# Tuning a minibinder against a DUF218 protein

The target is a DUF218 domain-containing protein, or possibly one domain of it, from unclassified Gammaproteobacteria: MTQDLFDALVILGGSSTRQSETLIGIADAAAQTFQQGLTPSIITTGCCHHTFDIFPGRTEAQCLRDLLMARDVPSGNIFTEERSADLLGRCHFSQQEILIPCAWYHLLVLCPGALSQELRSGIEALFTSDFSLQWLDSDVAISEAQRLDLADISQGMLPKNQNKPRIEPRRVTAKGAPSD

The starting design is a 71-residue minibinder: SSQEQLERFRELVERYAAAGAIEDPEERDRVQRELVDQAEGVIERYRNEMSPEQKKQLAKLIERLMRLIDQ

Modelled complex:
């Protein structure tokens, strides 16, 4: 008998490039949560903008998926949101493309960094009232991009494209062999 | 076969590590980027044909490559 089971764990952040230890720490925490039986599904988020110097043809969401699979999370239990370039996008696209279609409203949330209650409340406001969110604590450092997103939320600023989060495709700068 | 592609991926990771000894930074970056492109190609084309055990082994190799890239 499973009690207090959540529908999914949503990972709302990761490292930018050159911080594989941050992504690894997030994957460790998420895999441990899955292994404890608290959630049957994990949603990874983030486009290729954050993996430019690591895997230029792969998204942050894909990289987190790989790290989770290395920790024995089956691929069928991992869902990837690969379009978002910022925190608003992570919340928006995960809701629209995965959470709402699956009817997953009781969520665990993992966001790197030590978040104040005010910041947590700001992120919660990015979800509709149908959602119930519980936070996992994290000691994992946040990226500079995530820090800027949190600063916008803390100041009460609304992103300009609330319905269409900004997406910047990864630009490949080839020094001899451009790829398309 | 999928087992052959898994072993190819392992070789690509080893070649990435060895390429770190290239003295010219521009040549090193070019070689390493090409190796990553090939590794991404293996994932894209062949992972769906792999057994669950092979997928787990591939995921561990992917993590090793990520660590090498980040140093």
């Amino acid at each position: 008998m499973t009690q207090d089971l959540f529908d999914a764990l949503v990972i709302l952040g990761g490292s930018s490039t050159r911080q594989s230890e941050t992504l690894i720490g997030i994957a460790d925490a998420a895999a441990q949560t899955f292994q404890q039986g608290l959630t049957p599904s994990i949603i990874t988020t983030g486009c290729c903008h954050h993996t430019f110097d690591i895997f230029p043809g792969r998204t942050e969401a894909q990289c987190l998926r790989d790290l989770l699979m290395a920790r024995d999370v089956p691929s069928g239990n991992i869902f990837t949101e690969e379009r978002s370039a910022d925190l608003l996008g992570r919340c928006h696209f995960s809701q629209q493309e995965i959470l709402i279609p699956c009817a997953w409203y009781h969520l665990l949330v993992l966001c790197p960094g030590a978040l104040s209650q005010e910041l947590r409340s700001g992120i919660e406001a990015l979800f509709t009232s149908d959602f119930s969110l519980q936070w996992l604590d994290s000691d994992v450092a946040i990226s500079e991009a995530q820090r800027l997103d949190l600063a916008d939320i803390s100041q009460g600023m609304l992103p300009k494209n609330q319905n269409k989060p900004r997406i910047e495709p990864r630009r490949v700068t080839a020094k001899g062999a451009p790829s398309d | 076969s999928s087992q052959e592609q898994l072993e190819r991926f392992r070789e690509l990771v080893e070649r990435y590590a060895a390429a770190g000894a290239i003295e010219d930074p521009e040549e090193r970056d070019r070689v390493q980027r090409e190796l990553v492109d090939q590794a991404e190609g293996v994932i894209e084309r062949y992972r769906n044909e792999m057994s669950p055990e092979q997928k787990k082994q591939l995921a561990k190799l992917i993590e090793r490559l990520m660590r090498l890239i980040d140093q």

The binder's second and third helices lie across a target loop running from Ile54 to Arg58 and a neighboring helix that carries Asp66, Leu67, Met69 and Ala70. Charged target residues, including Arg65, Arg71 and Asp72, border this patch, while the binder's tail reaches Gln19, Ser20 and Ile24. Nothing here is measured in a lab: the structures are predicted, and each effect is judged by how the computed interface rates.

## 1. What does R47H do?

The binder's Arg47, on helix 2, forms a salt bridge with the target's Asp66 but sits near the like charges of Arg58 and Arg65. The calculation disfavors the swap. His47 only grazes Met69, so it probably gives up the bridge without putting anything in its place.

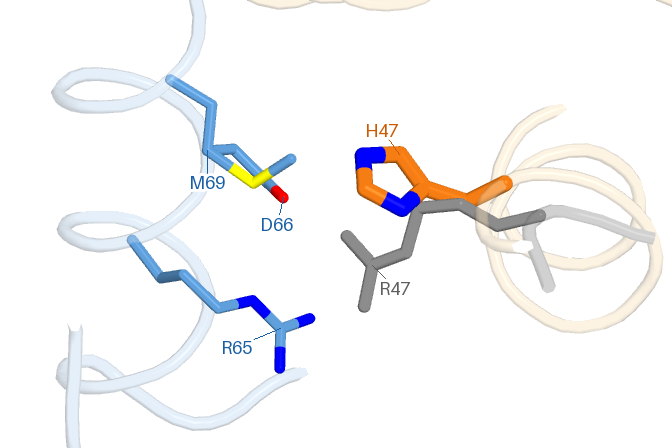
R47H near Arg65, Asp66 and Met69, with the old side chain gray, the new one orange and target residues blue. These views use one predicted model apiece and draw its polar contacts as dashes; the discussion ignores those that don't recur across predictions.

## 2. How does E40D/K55R fare?

The binder's Glu40 rests on the target's Phe55, Gly57 and Arg58 and hydrogen-bonds to the Gly57 backbone, while Lys55, on helix 3, lies against Met69. The modelled interaction gets weaker. Asp40 hardly reaches Arg58 and Arg55 only brushes Met69, so either loss could be responsible.

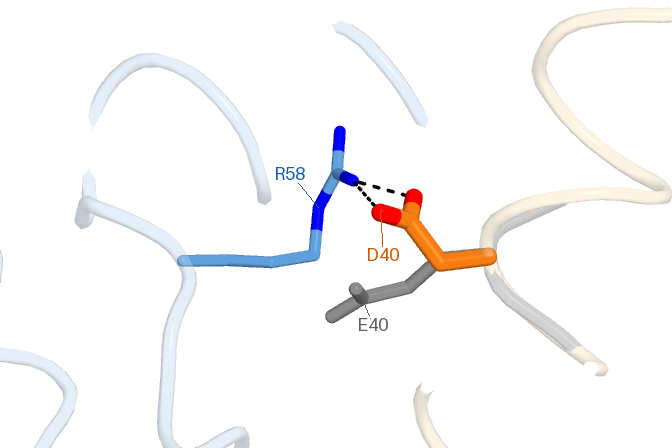
E40D beside the target's Arg58, with the old binder laid onto the new pose.

## 3. What happens with R67Y?

Near the binder's tail, Arg67 leans on the target's Ile24, close to the positive Arg71. This design is disfavored by the calculation. Tyr67 makes only glancing contact with Ser20, suggesting that the Ile24 packing matters more than relief from charge repulsion.

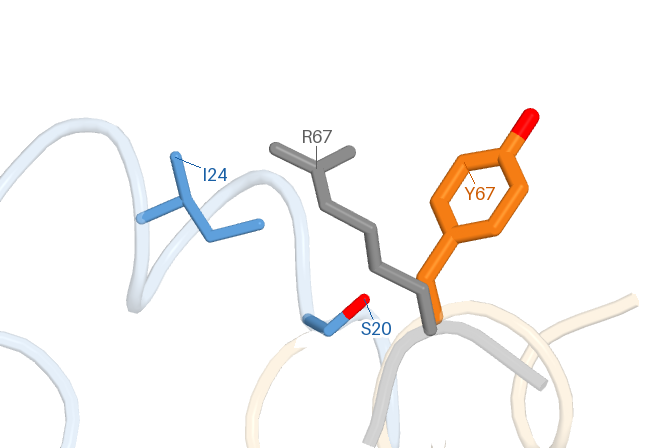
R67Y with the target's Ser20 and Ile24.

## 4. And with R67D?

The same arginine, lying on Ile24 near Arg71, now becomes a short acid. The calculation strongly disfavors it and finds no reliable pose. An opposite charge looks attractive on paper, but aspartate likely lacks the reach to cover Ile24.

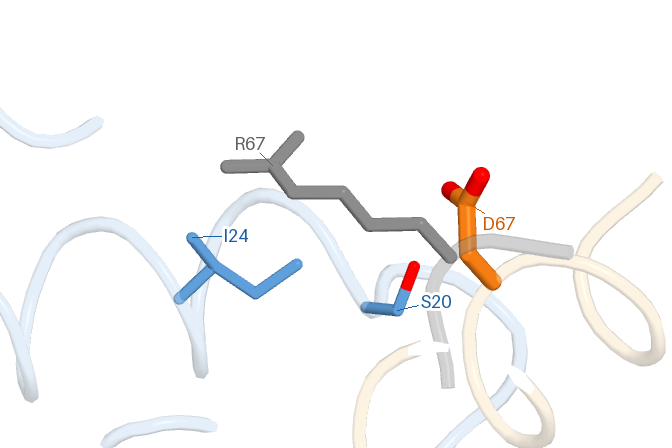
R67D with the target's Ser20 and Ile24.

## 5. What does R47E change?

This swap reverses the charge of the binder's Arg47, which pairs with Asp66 between the target's Arg58 and Arg65. The modelled interaction gets much stronger, and the design becomes the running best. Glu47 bridges to Arg58. The two arginines apparently make this spot better suited to an acid, even with Asp66 nearby and some packing lost at binder positions 40 and 43.

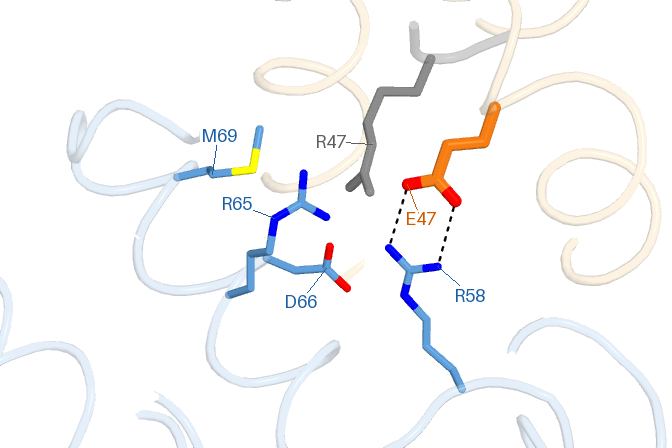
R47E among the target's Arg58, Arg65, Asp66 and Met69.

## 6. Does L65F make a difference?

Leu65, on the binder's helix 3, packs against the target's Phe55. The calculation sees little difference, so leucine stays. Phe65 touches Ile54 as well as Phe55, but the binder's Val36 loses Phe55, which may cancel the gain.

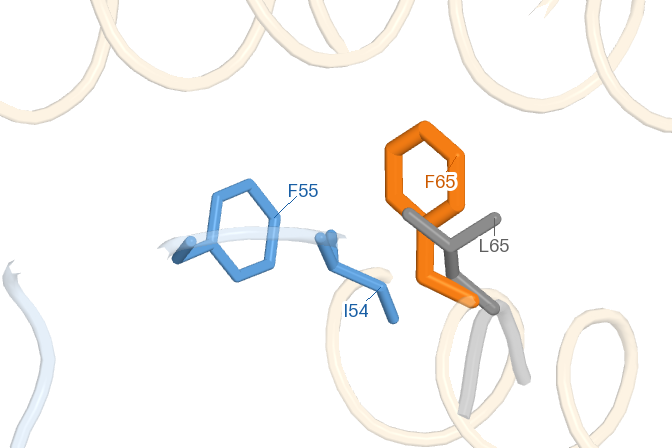
L65F against the target's Ile54 and Phe55.

## 7. What about E40Q?

In the running best, Glu40 touches the target's Phe55 and hydrogen-bonds to the Gly57 backbone. The modelled interaction holds steady, and the swap is left behind. In a shifted pose, Gln40 rests on Phe55 and Gly57 without that bond, and the binder's Ile43 regains Arg58. A negative charge seems dispensable here.

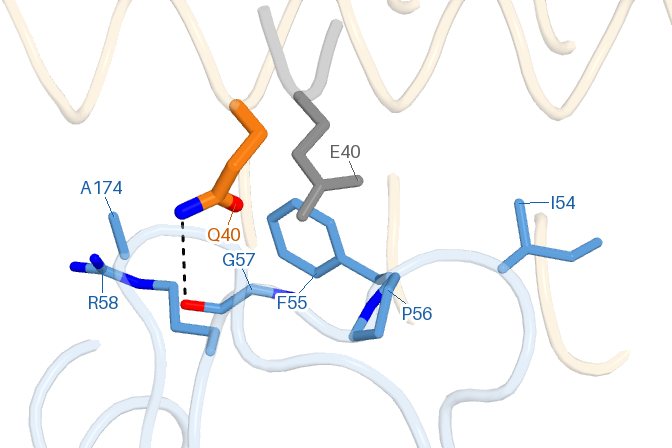
E40Q along the target loop from Ile54 to Arg58.

## 8. How does K56R compare?

The binder's Lys56 makes a salt bridge with the target's Asp72. The swap is neither favored nor disfavored, and lysine remains. Although the pose moves, Arg56 forms the same bridge, so the two bases appear interchangeable.

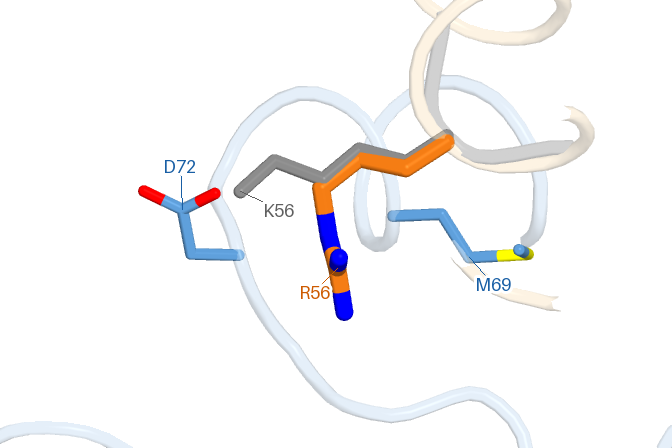
K56R near the target's Met69 and Asp72.

## 9. How does K56H compare?

Here histidine replaces that lysine partner of Asp72. Again the calculation is indifferent, and the running best stands. His56 hydrogen-bonds to Asp72 and the Met69 backbone, which may make up for the missing salt bridge.

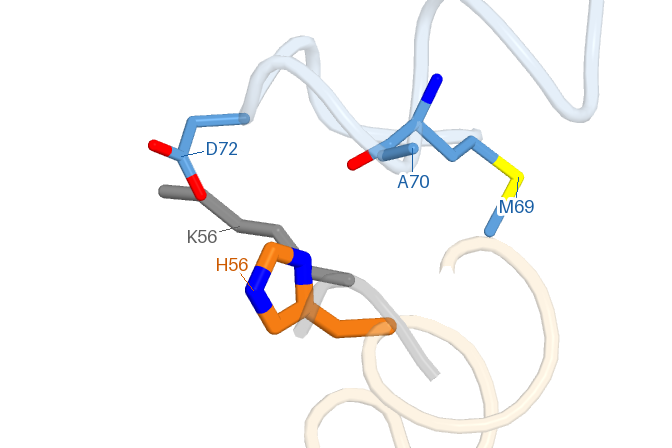
K56H with the target's Met69, Ala70 and Asp72.

## 10. What comes of E63W/I69V?

The binder's Glu63 lies on the target's Leu67 and pairs with Arg71, while Ile69 packs against Ile54. The pair of swaps is heavily disfavored, leaving no trustworthy pose. Tryptophan cannot form the salt bridge and valine offers less packing surface, but their effects cannot be separated.

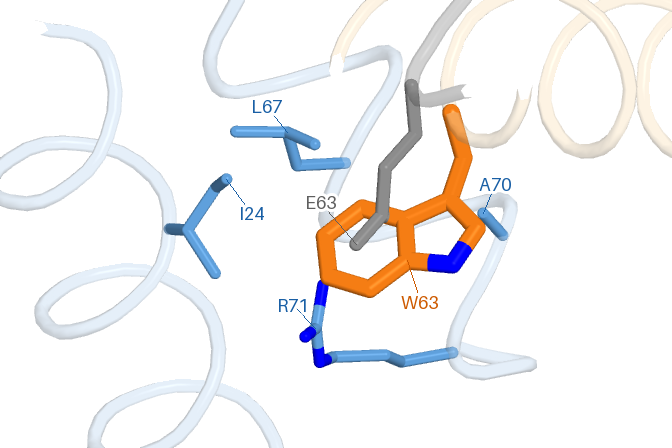
E63W with the target's Ile24, Leu67, Ala70 and Arg71.

## 11. What does P52E do?

Pro52, at the start of the binder's helix 3, has no consistent contact with the target. The calculation favors this design, which takes over as the running best. Glu52 hydrogen-bonds to both the side chain and backbone of Ser75, plausibly adding an anchor at the edge of the site.

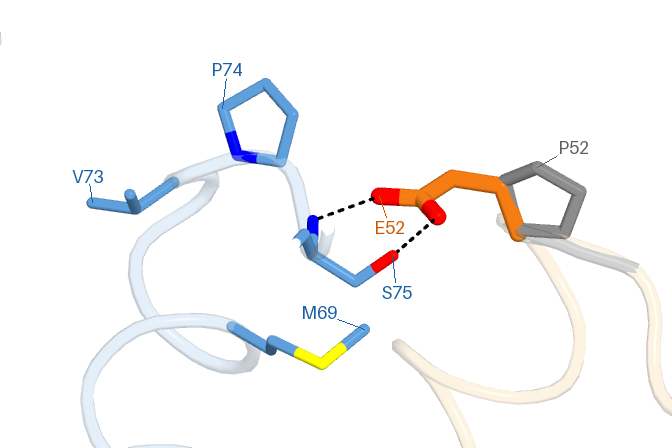
P52E near the target's Met69, Val73, Pro74 and Ser75, with the old binder laid onto the new pose.

## 12. Does Y46W matter?

Tyr46, on the binder's helix 2, also makes no lasting target contact. The modelled interaction is essentially unchanged, so tyrosine is kept. Trp46 finds no steady partner either, which probably explains the indifference.

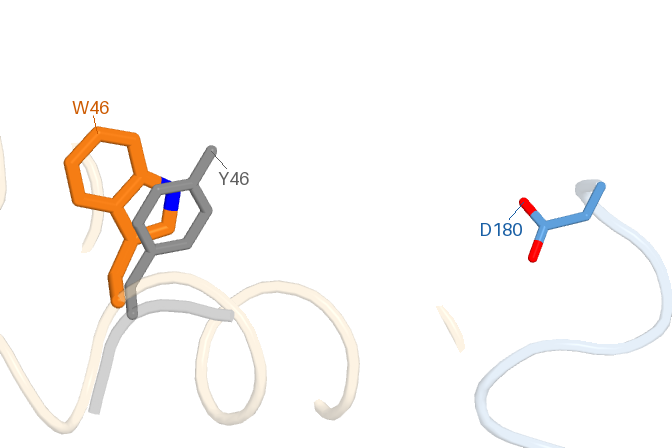
Y46W, shown with the target's Asp180.

## 13. How does R45Y/E52L turn out?

The binder's Arg45 has no regular partner, whereas Glu52 holds the target's Ser75. Together the swaps weaken the modelled interaction. Tyr45 picks up Ala177 and Pro178, but Leu52 merely skims Met69 and Ser75, and the binder's Ala59 slips off Ala70. Losing the Ser75 bonds is a likely cause, though neither swap is tested alone.

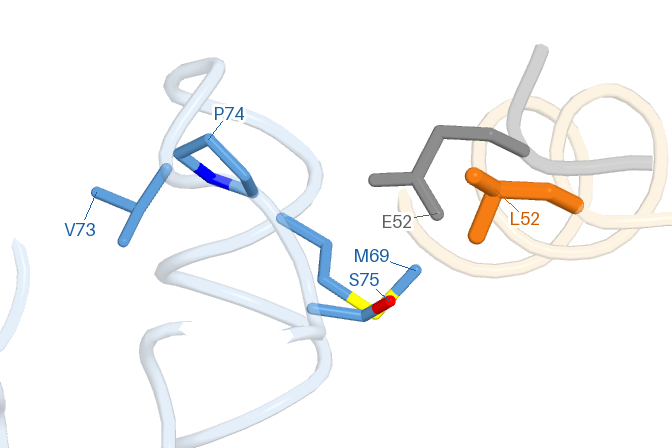
E52L near the target's Met69, Val73, Pro74 and Ser75.

## 14. What follows from E40N/K60R?

The binder's Glu40 now touches Phe55 and Pro56 and bonds to the Gly57 backbone, and Lys60 rests on the target's Ala70. The modelled interaction gets stronger, and both swaps enter the running best.

Asn40 hydrogen-bonds to the Pro56 backbone, while Arg60 keeps Ala70 and takes over the Asp72 salt bridge from Lys56. The binder's Met66 and Ile69 gain Phe55, and Ile43 settles on Arg58 as Glu47 lets go of it. Either swap, or this wider repacking, could account for the gain.

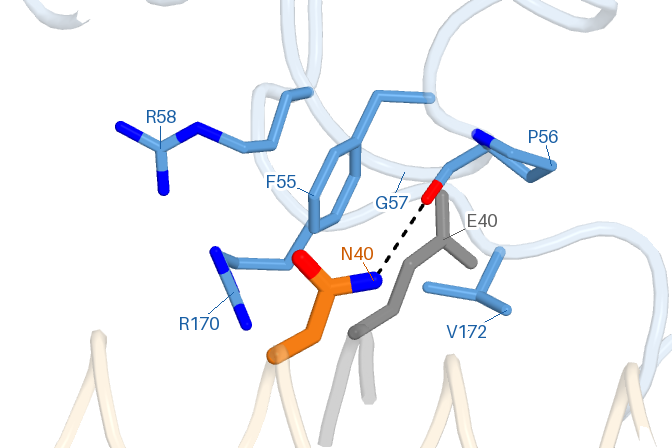
E40N beside the target loop from Phe55 to Arg58, with Arg170 and Val172.

## 15. What is the effect of I62R?

The binder's Ile62 sits in the middle of the interface, against the target's Phe55 and Asp66. The modelled interaction gets far weaker. Arg62 still touches Phe55 and even bridges to Asp66, but it brings a positive charge up against Arg58. Although other polar contacts form, Val36 loses Phe55 and Ile43 loses Arg58. A long, charged side chain probably disrupts this hydrophobic cluster.

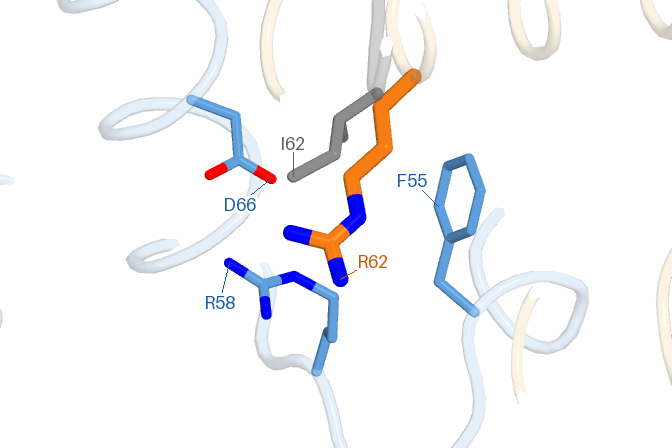
I62R among the target's Phe55, Arg58 and Asp66.

## 16. Where does L65M land?

Methionine replaces the binder's Leu65, which packs on the target's Phe55. The calculation rates the two designs about equally, and leucine is retained. Met65 keeps that contact, and Lys56 recovers its bridge to Asp72. As with phenylalanine, another sizable hydrophobic residue seems to do the same job.

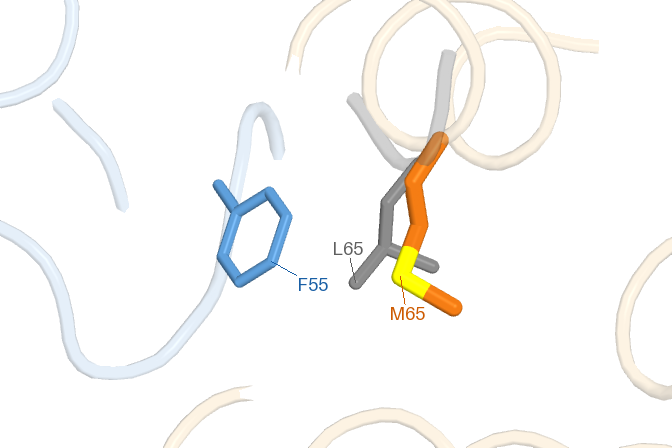
L65M against the target's Phe55.

## 17. What does E63H bring?

This time the binder's Glu63, with its Leu67 packing and Arg71 salt bridge, changes alone. The design is strongly disfavored by the calculation. His63 touches the target's Cys63, Asp66 and Leu67 and hydrogen-bonds to Asp66, but the Arg71 bridge is gone. The pose shifts, and the binder's Glu47 trades Arg65 for Arg58. Together with the tryptophan design, this suggests that the Arg71 pairing helps hold the binder in register.

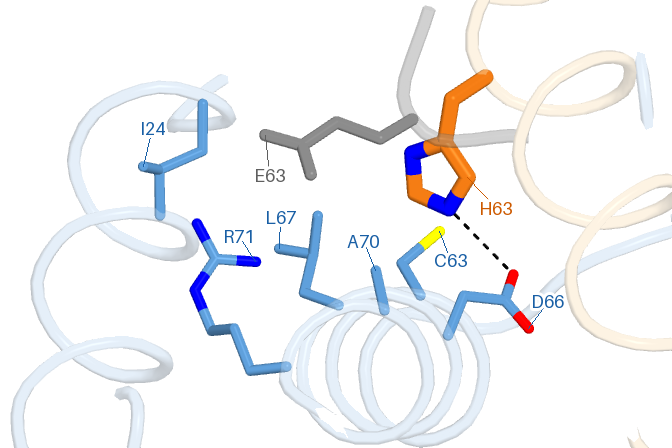
E63H with the target's Ile24, Cys63, Asp66, Leu67, Ala70 and Arg71.

## What does this target want from a binder?

The best design overall comes from step 14 and carries E40N/R47E/P52E/K60R. The calculation favors it by a wide margin over the start, and its interface is confidently predicted.

Its sequence is: SSQEQLERFRELVERYAAAGAIEDPEERDRVQRELVDQANGVIERYENEMSEEQKKQLARLIERLMRLIDQ

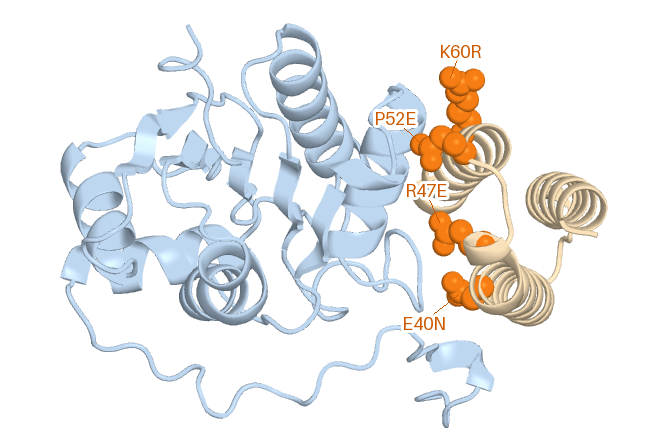
The final complex, with the target pale blue, the binder pale orange and side chains that differ from the start as orange spheres.

The predictions favor a hydrophobic center around the target's Ile54 and Phe55, supplied by the binder's Val36, Ile62, Leu65, Met66 and Ile69. Position 65 accepts leucine, phenylalanine or methionine, whereas arginine at 62 is very costly.

Around that center, they favor glutamates: at binder position 47 facing the target's Arg58 and Arg65, at 63 facing Arg71, and at 52 bonding to Ser75. Asn40 on the loop backbone and Arg60 beside Asp72 are supported only as a pair. Position 56 tolerates lysine, arginine or histidine, and position 67 does best with the arginine that reaches Ile24.

The swaps to avoid, by these predictions, put a charge at 62, remove the acid at 63, or replace Arg67 with tyrosine or aspartate. At 47, both arginine and histidine trail glutamate. A new salt bridge or hydrogen bond is not enough when it comes at the expense of the contacts that appear to seat the binder.